# Editing a minibinder against an archaeal Trm112p-like protein

A loop proline was the landmark of the site on this archaeal Trm112p-like protein, its ring touched by alanine and phenylalanine side chains of a 67-residue minibinder. All structures and outcomes described here were predicted by a model, and none was measured experimentally.

Target: MMFRLMDLLACPICKSFPLKLLIFKKGESRKVGKPPKCEEYCGYDGKSVSELDRLHCDICAKVEIIDGMLICPSCGRWYPIEEEIPRMMPDEFREKDEELKFLKKHASAIPSEILMNGKPFHL

Starting binder: LKPVFAIRKDDKVIFGFQDEDGKLFFLDIDKNEEPFSAKKILEAIDKKEFSYEEDADEEVLDIFLNF

A model of the two together, with the target as the first chain:
Amino acid sequence: MMFRLMDLLACPICKSFPLKLLIFKKGESRKVGKPPKCEEYCGYDGKSVSELDRLHCDICAKVEIIDGMLICPSCGRWYPIEEEIPRMMPDEFREKDEELKFLKKHASAIPSEILMNGKPFHL
Amino acid sequence: LKPVFAIRKDDKVIFGFQDEDGKLFFLDIDKNEEPFSAKKILEAIDKKEFSYEEDADEEVLDIFLNF
Repeated sequence: MMFRLMDLLACPICKSFPLKLLIFKKGESRKVGKPPKCEEYCGYDGKSVSELDRLHCDICAKVEIIDGMLICPSCGRWYPIEEEIPRMMPDEFREKDEELKFLKKHASAIPSEILMNGKPFHL
Repeated sequence: LKPVFAIRKDDKVIFGFQDEDGKLFFLDIDKNEEPFSAKKILEAIDKKEFSYEEDADEEVLDIFLNF
């Protein structure tokens, strides 16, 4: 997953934008060419494009997000990023034991509020 | 059915899915409609109220193929 996708992602439950990003593992991007420029939200700096004096898109485009977490600030739902893929499933498609396993695997990198009170599943 | 992720575009939220053959199809919801749910998704599939990748907006398809 590239940072550029953060300008597009919306919470499937409450339609909120932007989402909060946590990165657990990153690598070098193998993608060729430059991603389209962000219009409203810079996922690399975690701020609106209008709040930034300067963009670092050449550096941003070199990073692949391998593992991480997306957090909806409106409803408190979290979504895993695994093996470069964001998995933004409605609650009914999510399997509790696998979701708890993900939380346990990354527990040291997850804020306690999400770890203990996150939706739809927490420890 | 394999949900992928949801994107914002214009006044809609577009949810991408894969079938068993790996073919993409899309469900879009107006900002003012109820959120996505398993029930709504399954009903849309039963009623064939979705767009296949061959009929999808080229920009939308590019996002889901090149994220």

Each round edited the parent, meaning the best design up to that point. Residues belong to the binder unless marked as the target's.

## Round 1: S37Y

S37Y sharply reduced predicted binding. The loop serine had only grazed target P90 and E92, and with tyrosine no reliable complex emerged. The ring may have been too bulky for this edge of the interface.

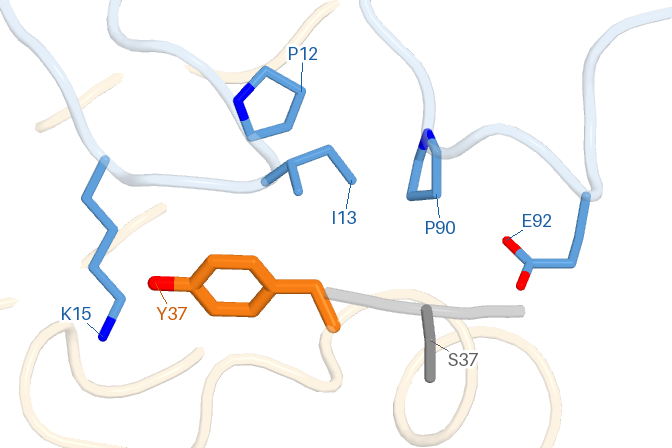
S37Y near target P90 and E92, with the old side chain gray, the new one orange and target residues blue. In every panel, a dashed line is a polar contact in that particular model; the text goes by what most predictions agree on, which may be fewer bonds.

## Round 2: K31I

With K31I, predicted affinity fell. This loop lysine had made only glancing contact with target K15, which does little to explain why the variant could not be placed with confidence.

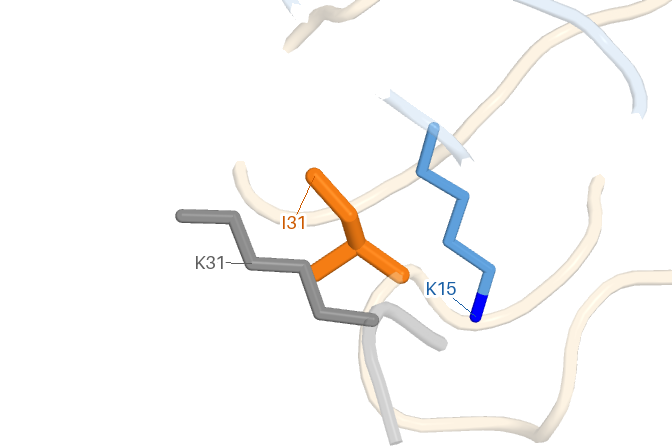
K31I beside target K15.

## Round 3: A6P, K31L, F67P

Together, A6P, K31L and F67P reduced predicted binding. Proline has no amide hydrogen, and at position 6 the first strand lost its backbone hydrogen bond with target A10. P67 gave up packing against target M1, L5, I85 and P86. New contacts, from P67 to target M2 and from L31 to target K15, apparently did not compensate.

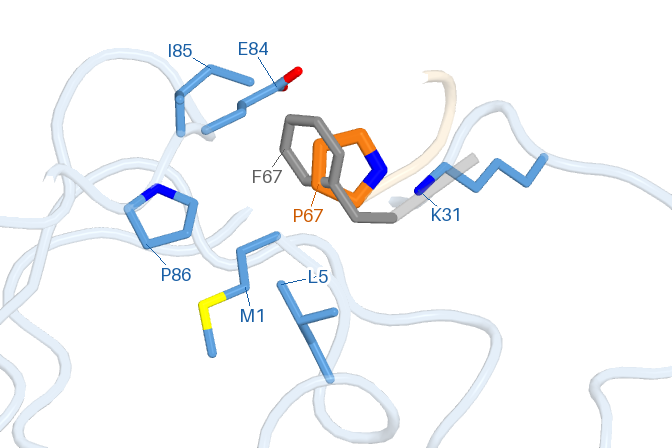
F67P among target M1, L5, I85 and P86.

## Round 4: R8E

Predicted affinity fell steeply with R8E. From the first strand, arginine had formed salt bridges with target D7 and E40 and lain against target L8 and F17. Glutamate left no dependable binding mode, probably because it brought negative charge to an acidic patch.

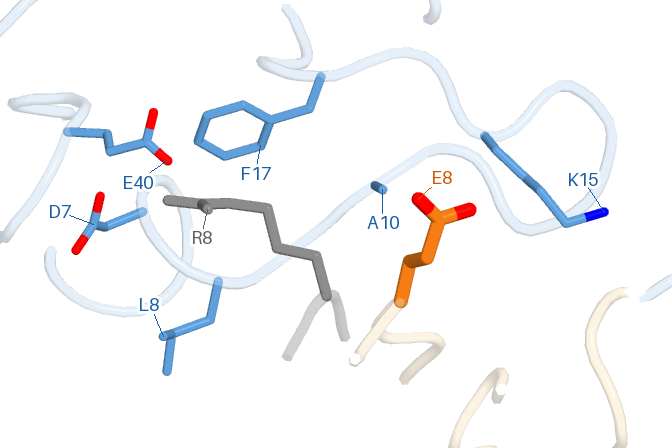
R8E with target D7, L8, F17 and E40.

## Round 5: P3L, A6F, N32Q

The combination of P3L, A6F and N32Q greatly reduced predicted binding. P3 had rested on target M89 and F93, and A6 on target P12, while N32 scarcely reached target K15. No convincing complex remained. Phenylalanine may have crowded target P12, but its effect was not isolated.

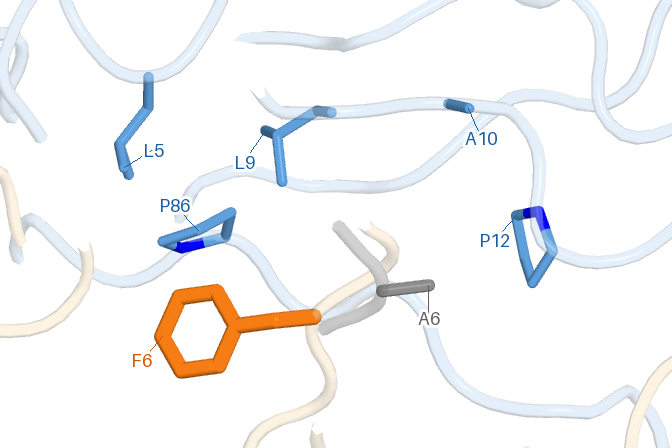
A6F near target L9, A10 and P12.

## Round 6: P3N, D30V, E34P

After P3N, D30V and E34P, predicted affinity fell. N3 exchanged nonpolar contact with target M89 and F93 for a hydrogen bond to the backbone of target P86, and V30 lost the bond to target K15. V4 also lost its backbone bond with target M88, and F5 its packing with target L5 and L9, suggesting that the strand had shifted.

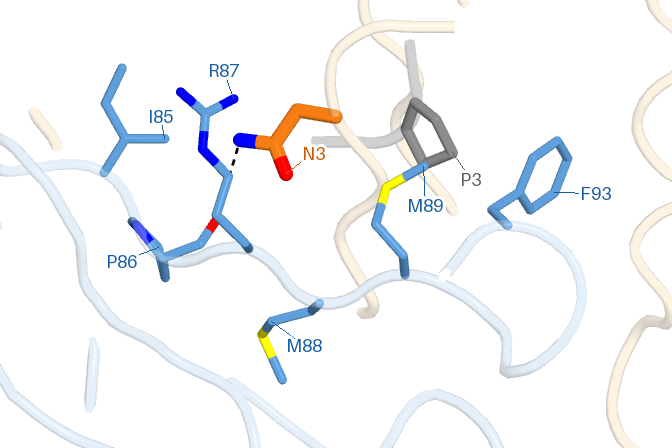
P3N with target P86, M89 and F93.

## Round 7: R8E, A38N

Pairing R8E with A38N strongly reduced predicted binding and left the binder's placement uncertain. A38, in the first helix, had sat against target E92 and F93. Because R8E alone had been so damaging, the effect of asparagine could not be read.

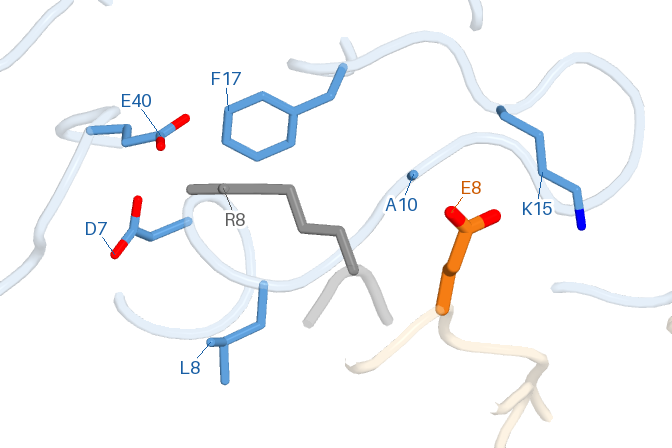
R8E near target D7 and E40.

## Round 8: V4L, D30P

With V4L and D30P, predicted affinity rose, and this variant became the parent. L4 kept the backbone bond with target M88, whereas P30 lost the one to target K15, and K2 came near the like-charged target R87. These contacts do not explain the gain, though proline might have stiffened its loop.

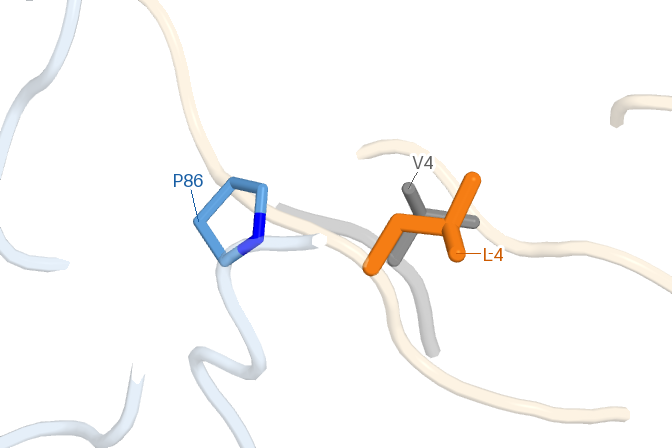
V4L beside target P86.

## Round 9: A6V, K31L, L42F

Predicted binding was reduced by A6V, K31L and L42F. V6 retained alanine's contacts, the L31 backbone bonded to target K15, and F42 kept target F93 but lost target E92. Elsewhere, R8 lost its salt bridge with target D7 and its packing against target L8, a plausible source of the decline.

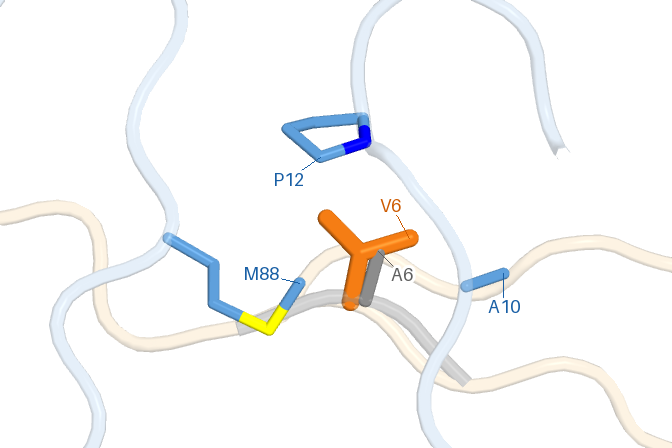
A6V with target A10, P12 and M88.

## Round 10: L4P, R8L, F36Q

L4P, R8L and F36Q brought a large fall in predicted affinity, with no credible complex. L4 and F36 had made backbone bonds with target M88 and I13, respectively. Proline probably disturbed the strand pairing, and leucine could not replace arginine's salt bridges.

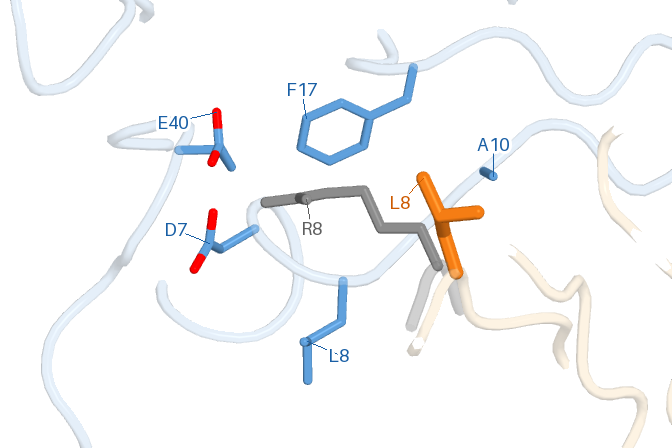
R8L with target D7, F17 and E40.

## Round 11: L4I, F36M, F67Q

Under L4I, F36M and F67Q, predicted binding was greatly reduced. I4 and M36 preserved their backbone bonds. The terminal glutamine still touched target L5 but lost target M1, I85 and P86, along with the bond to target K31. A polar side chain on this nonpolar patch seemed the likeliest cause.

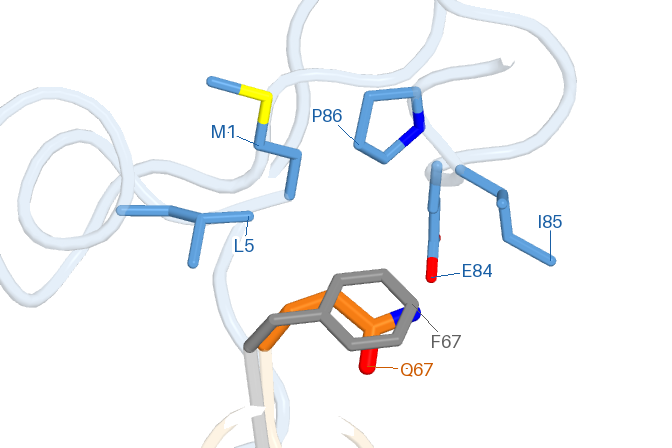
F67Q among target M1, L5, I85 and P86.

## Round 12: A6I, R8I, F36D

A6I, R8I and F36D made predicted affinity fall sharply, and the binder found no clear position. Isoleucine removed the charge that had paired with target D7 and E40. Extra bulk beside target P12 and an acid near target I13 may have added to the cost.

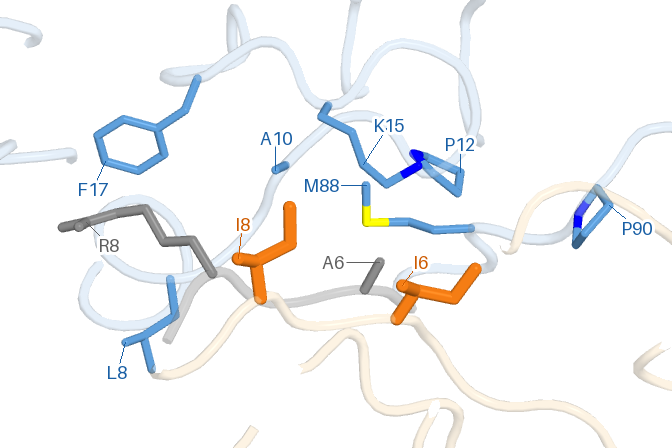
R8I and A6I with target L8, A10, P12 and F17.

## Round 13: A6V

On its own, A6V reduced predicted binding. Valine kept alanine's contacts and added packing against target A10, while V13 lost its contact with that residue. The two valines may have competed for space.

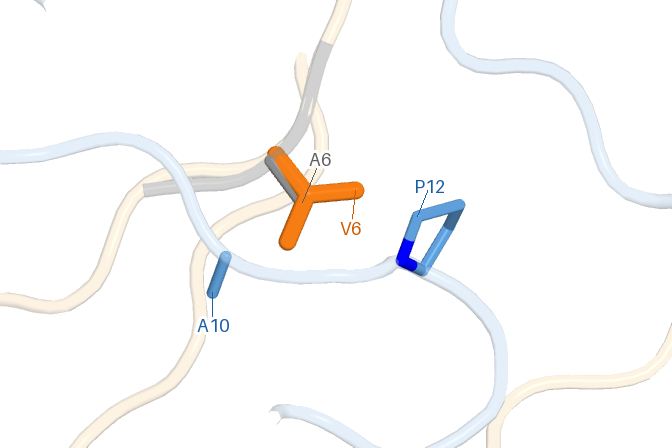
A6V beside target A10 and P12.

## Round 14: F5N, N32V

Predicted affinity fell far with F5N and N32V, and no trustworthy arrangement was found. F5 had occupied a hydrophobic patch formed by target L5, L9, P86 and M88, whereas N32 had no lasting contact. Loss of the aromatic ring was therefore the more probable cause.

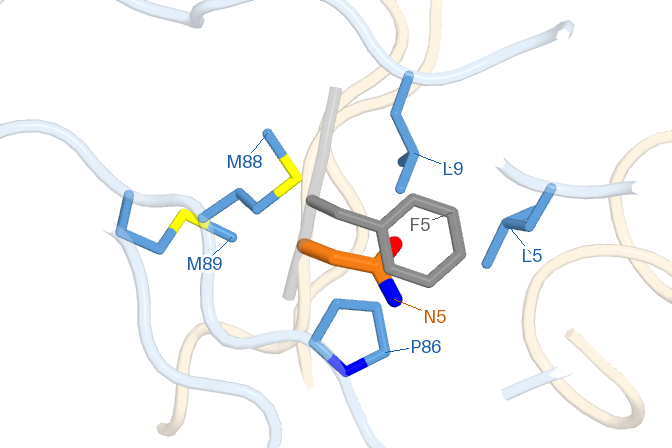
F5N among target L5, L9, P86 and M88.

## Round 15: V13L

V13L improved predicted binding and was carried forward. Like valine, this second-strand leucine touched target A10 and K15, and its longer reach perhaps fitted them better. A38 also regained packing against target E92, and K2 was no longer close to target R87.

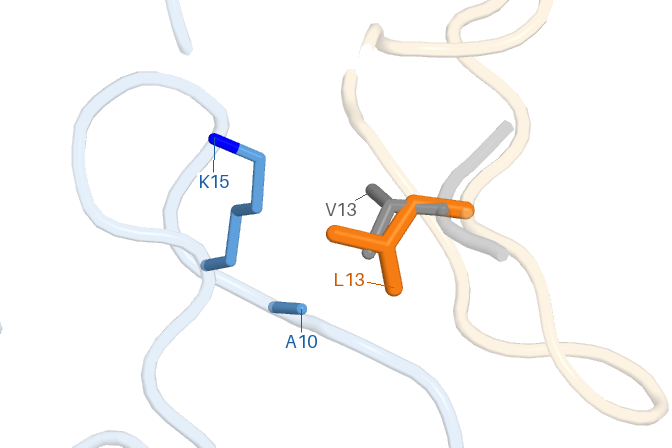
V13L with target A10 and K15.

## Round 16: F5Y, F36S, F67P

When F5Y, F36S and F67P were combined, predicted affinity fell. Y5 kept phenylalanine's partners, while S36 lost a light touch on target P12 and I13. P67 again traded hydrophobic packing for a backbone bond with target M2, and A6 lost contact with target P12. The thinner packing may account for the result.

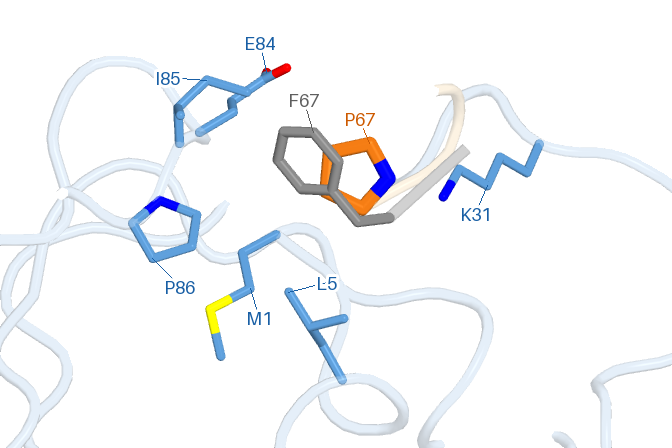
F67P near target M1, L5, K31 and I85.

## Round 17: A6V, S37N, L42F

Predicted binding was improved by A6V, S37N and L42F, and all three entered the parent. V6 lay against target A10 and P12, F42 reached target F93, and N37 only brushed target E92. Loop contacts also appeared, from I29 and E34 to target K15 and from F36 to target I13. Since A6V had fared poorly in earlier rounds, once alongside L42F, its effect probably depended on the surrounding sequence.

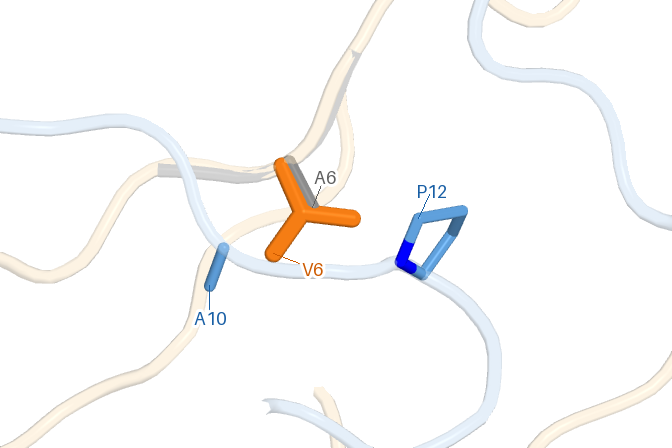
A6V with target A10 and P12.

## Round 18: L24F, I45L, F67P

With L24F, I45L and F67P, predicted affinity rose, and the edits were kept. P67 gained the backbone bond with target M2 and kept the one to target K31. Unlike in earlier rounds, it also retained packing against target I85. Neither F24 in the third strand nor L45 in the first helix made sustained target contact, so any contribution from them presumably came through the binder's fold.

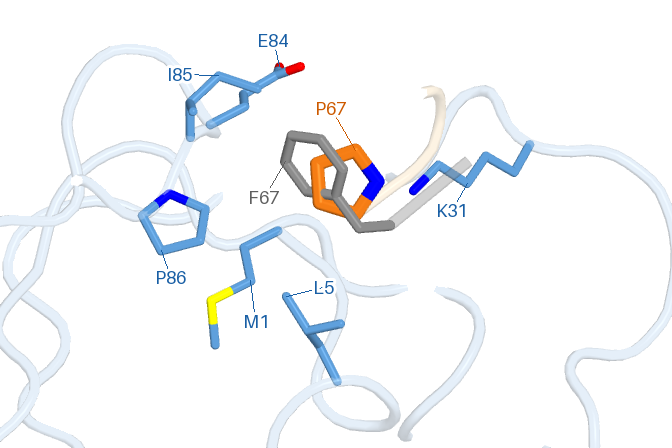
F67P with target M1, K31, I85 and P86.

## The resulting design

Round 18 gave the best design overall, with predicted binding greatly improved over the start. It carried V4L, A6V, V13L, L24F, D30P, S37N, L42F, I45L and F67P.

Final binder: LKPLFVIRKDDKLIFGFQDEDGKFFFLDIPKNEEPFNAKKIFEALDKKEFSYEEDADEEVLDIFLNP

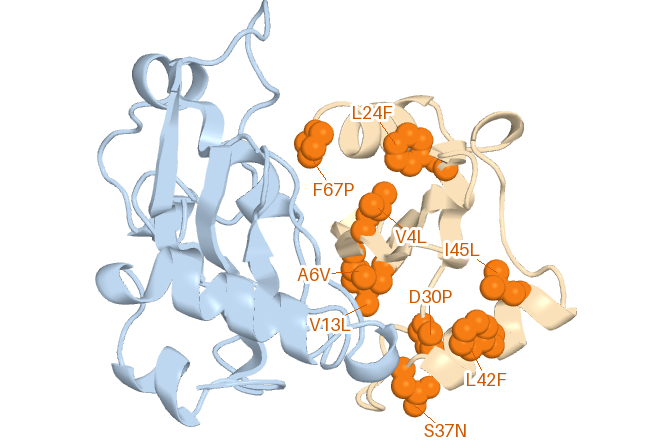
The final complex, with the target pale blue, the binder pale orange and side chains changed from the start as orange spheres.

## What the target wants from a binder

The predictions favored a first strand whose backbone at positions 4, 6 and 8 paired with target M88, A10 and L8. The clearest side-chain preference was arginine at position 8, facing target D7 and E40. Combined edits also pointed to phenylalanine at 5 for the hydrophobic patch, proline at 3, and a small residue at 6, either alanine or, in a suitable context, valine.

Around that strand, they favored leucine at 13, nonpolar helix residues at 38, 41 and 42 against target F93, and a loop offering backbone bonds to target I13 and K15. Position 67 accommodated phenylalanine or, in one background, proline.

The predictions disfavored glutamate at 8, tyrosine at 37 and isoleucine at 31. On the weaker evidence of combined edits, they also argued against uncharged residues at 8, proline at 4 or 6, bulky residues at 6, and polar amides at 5 or 67.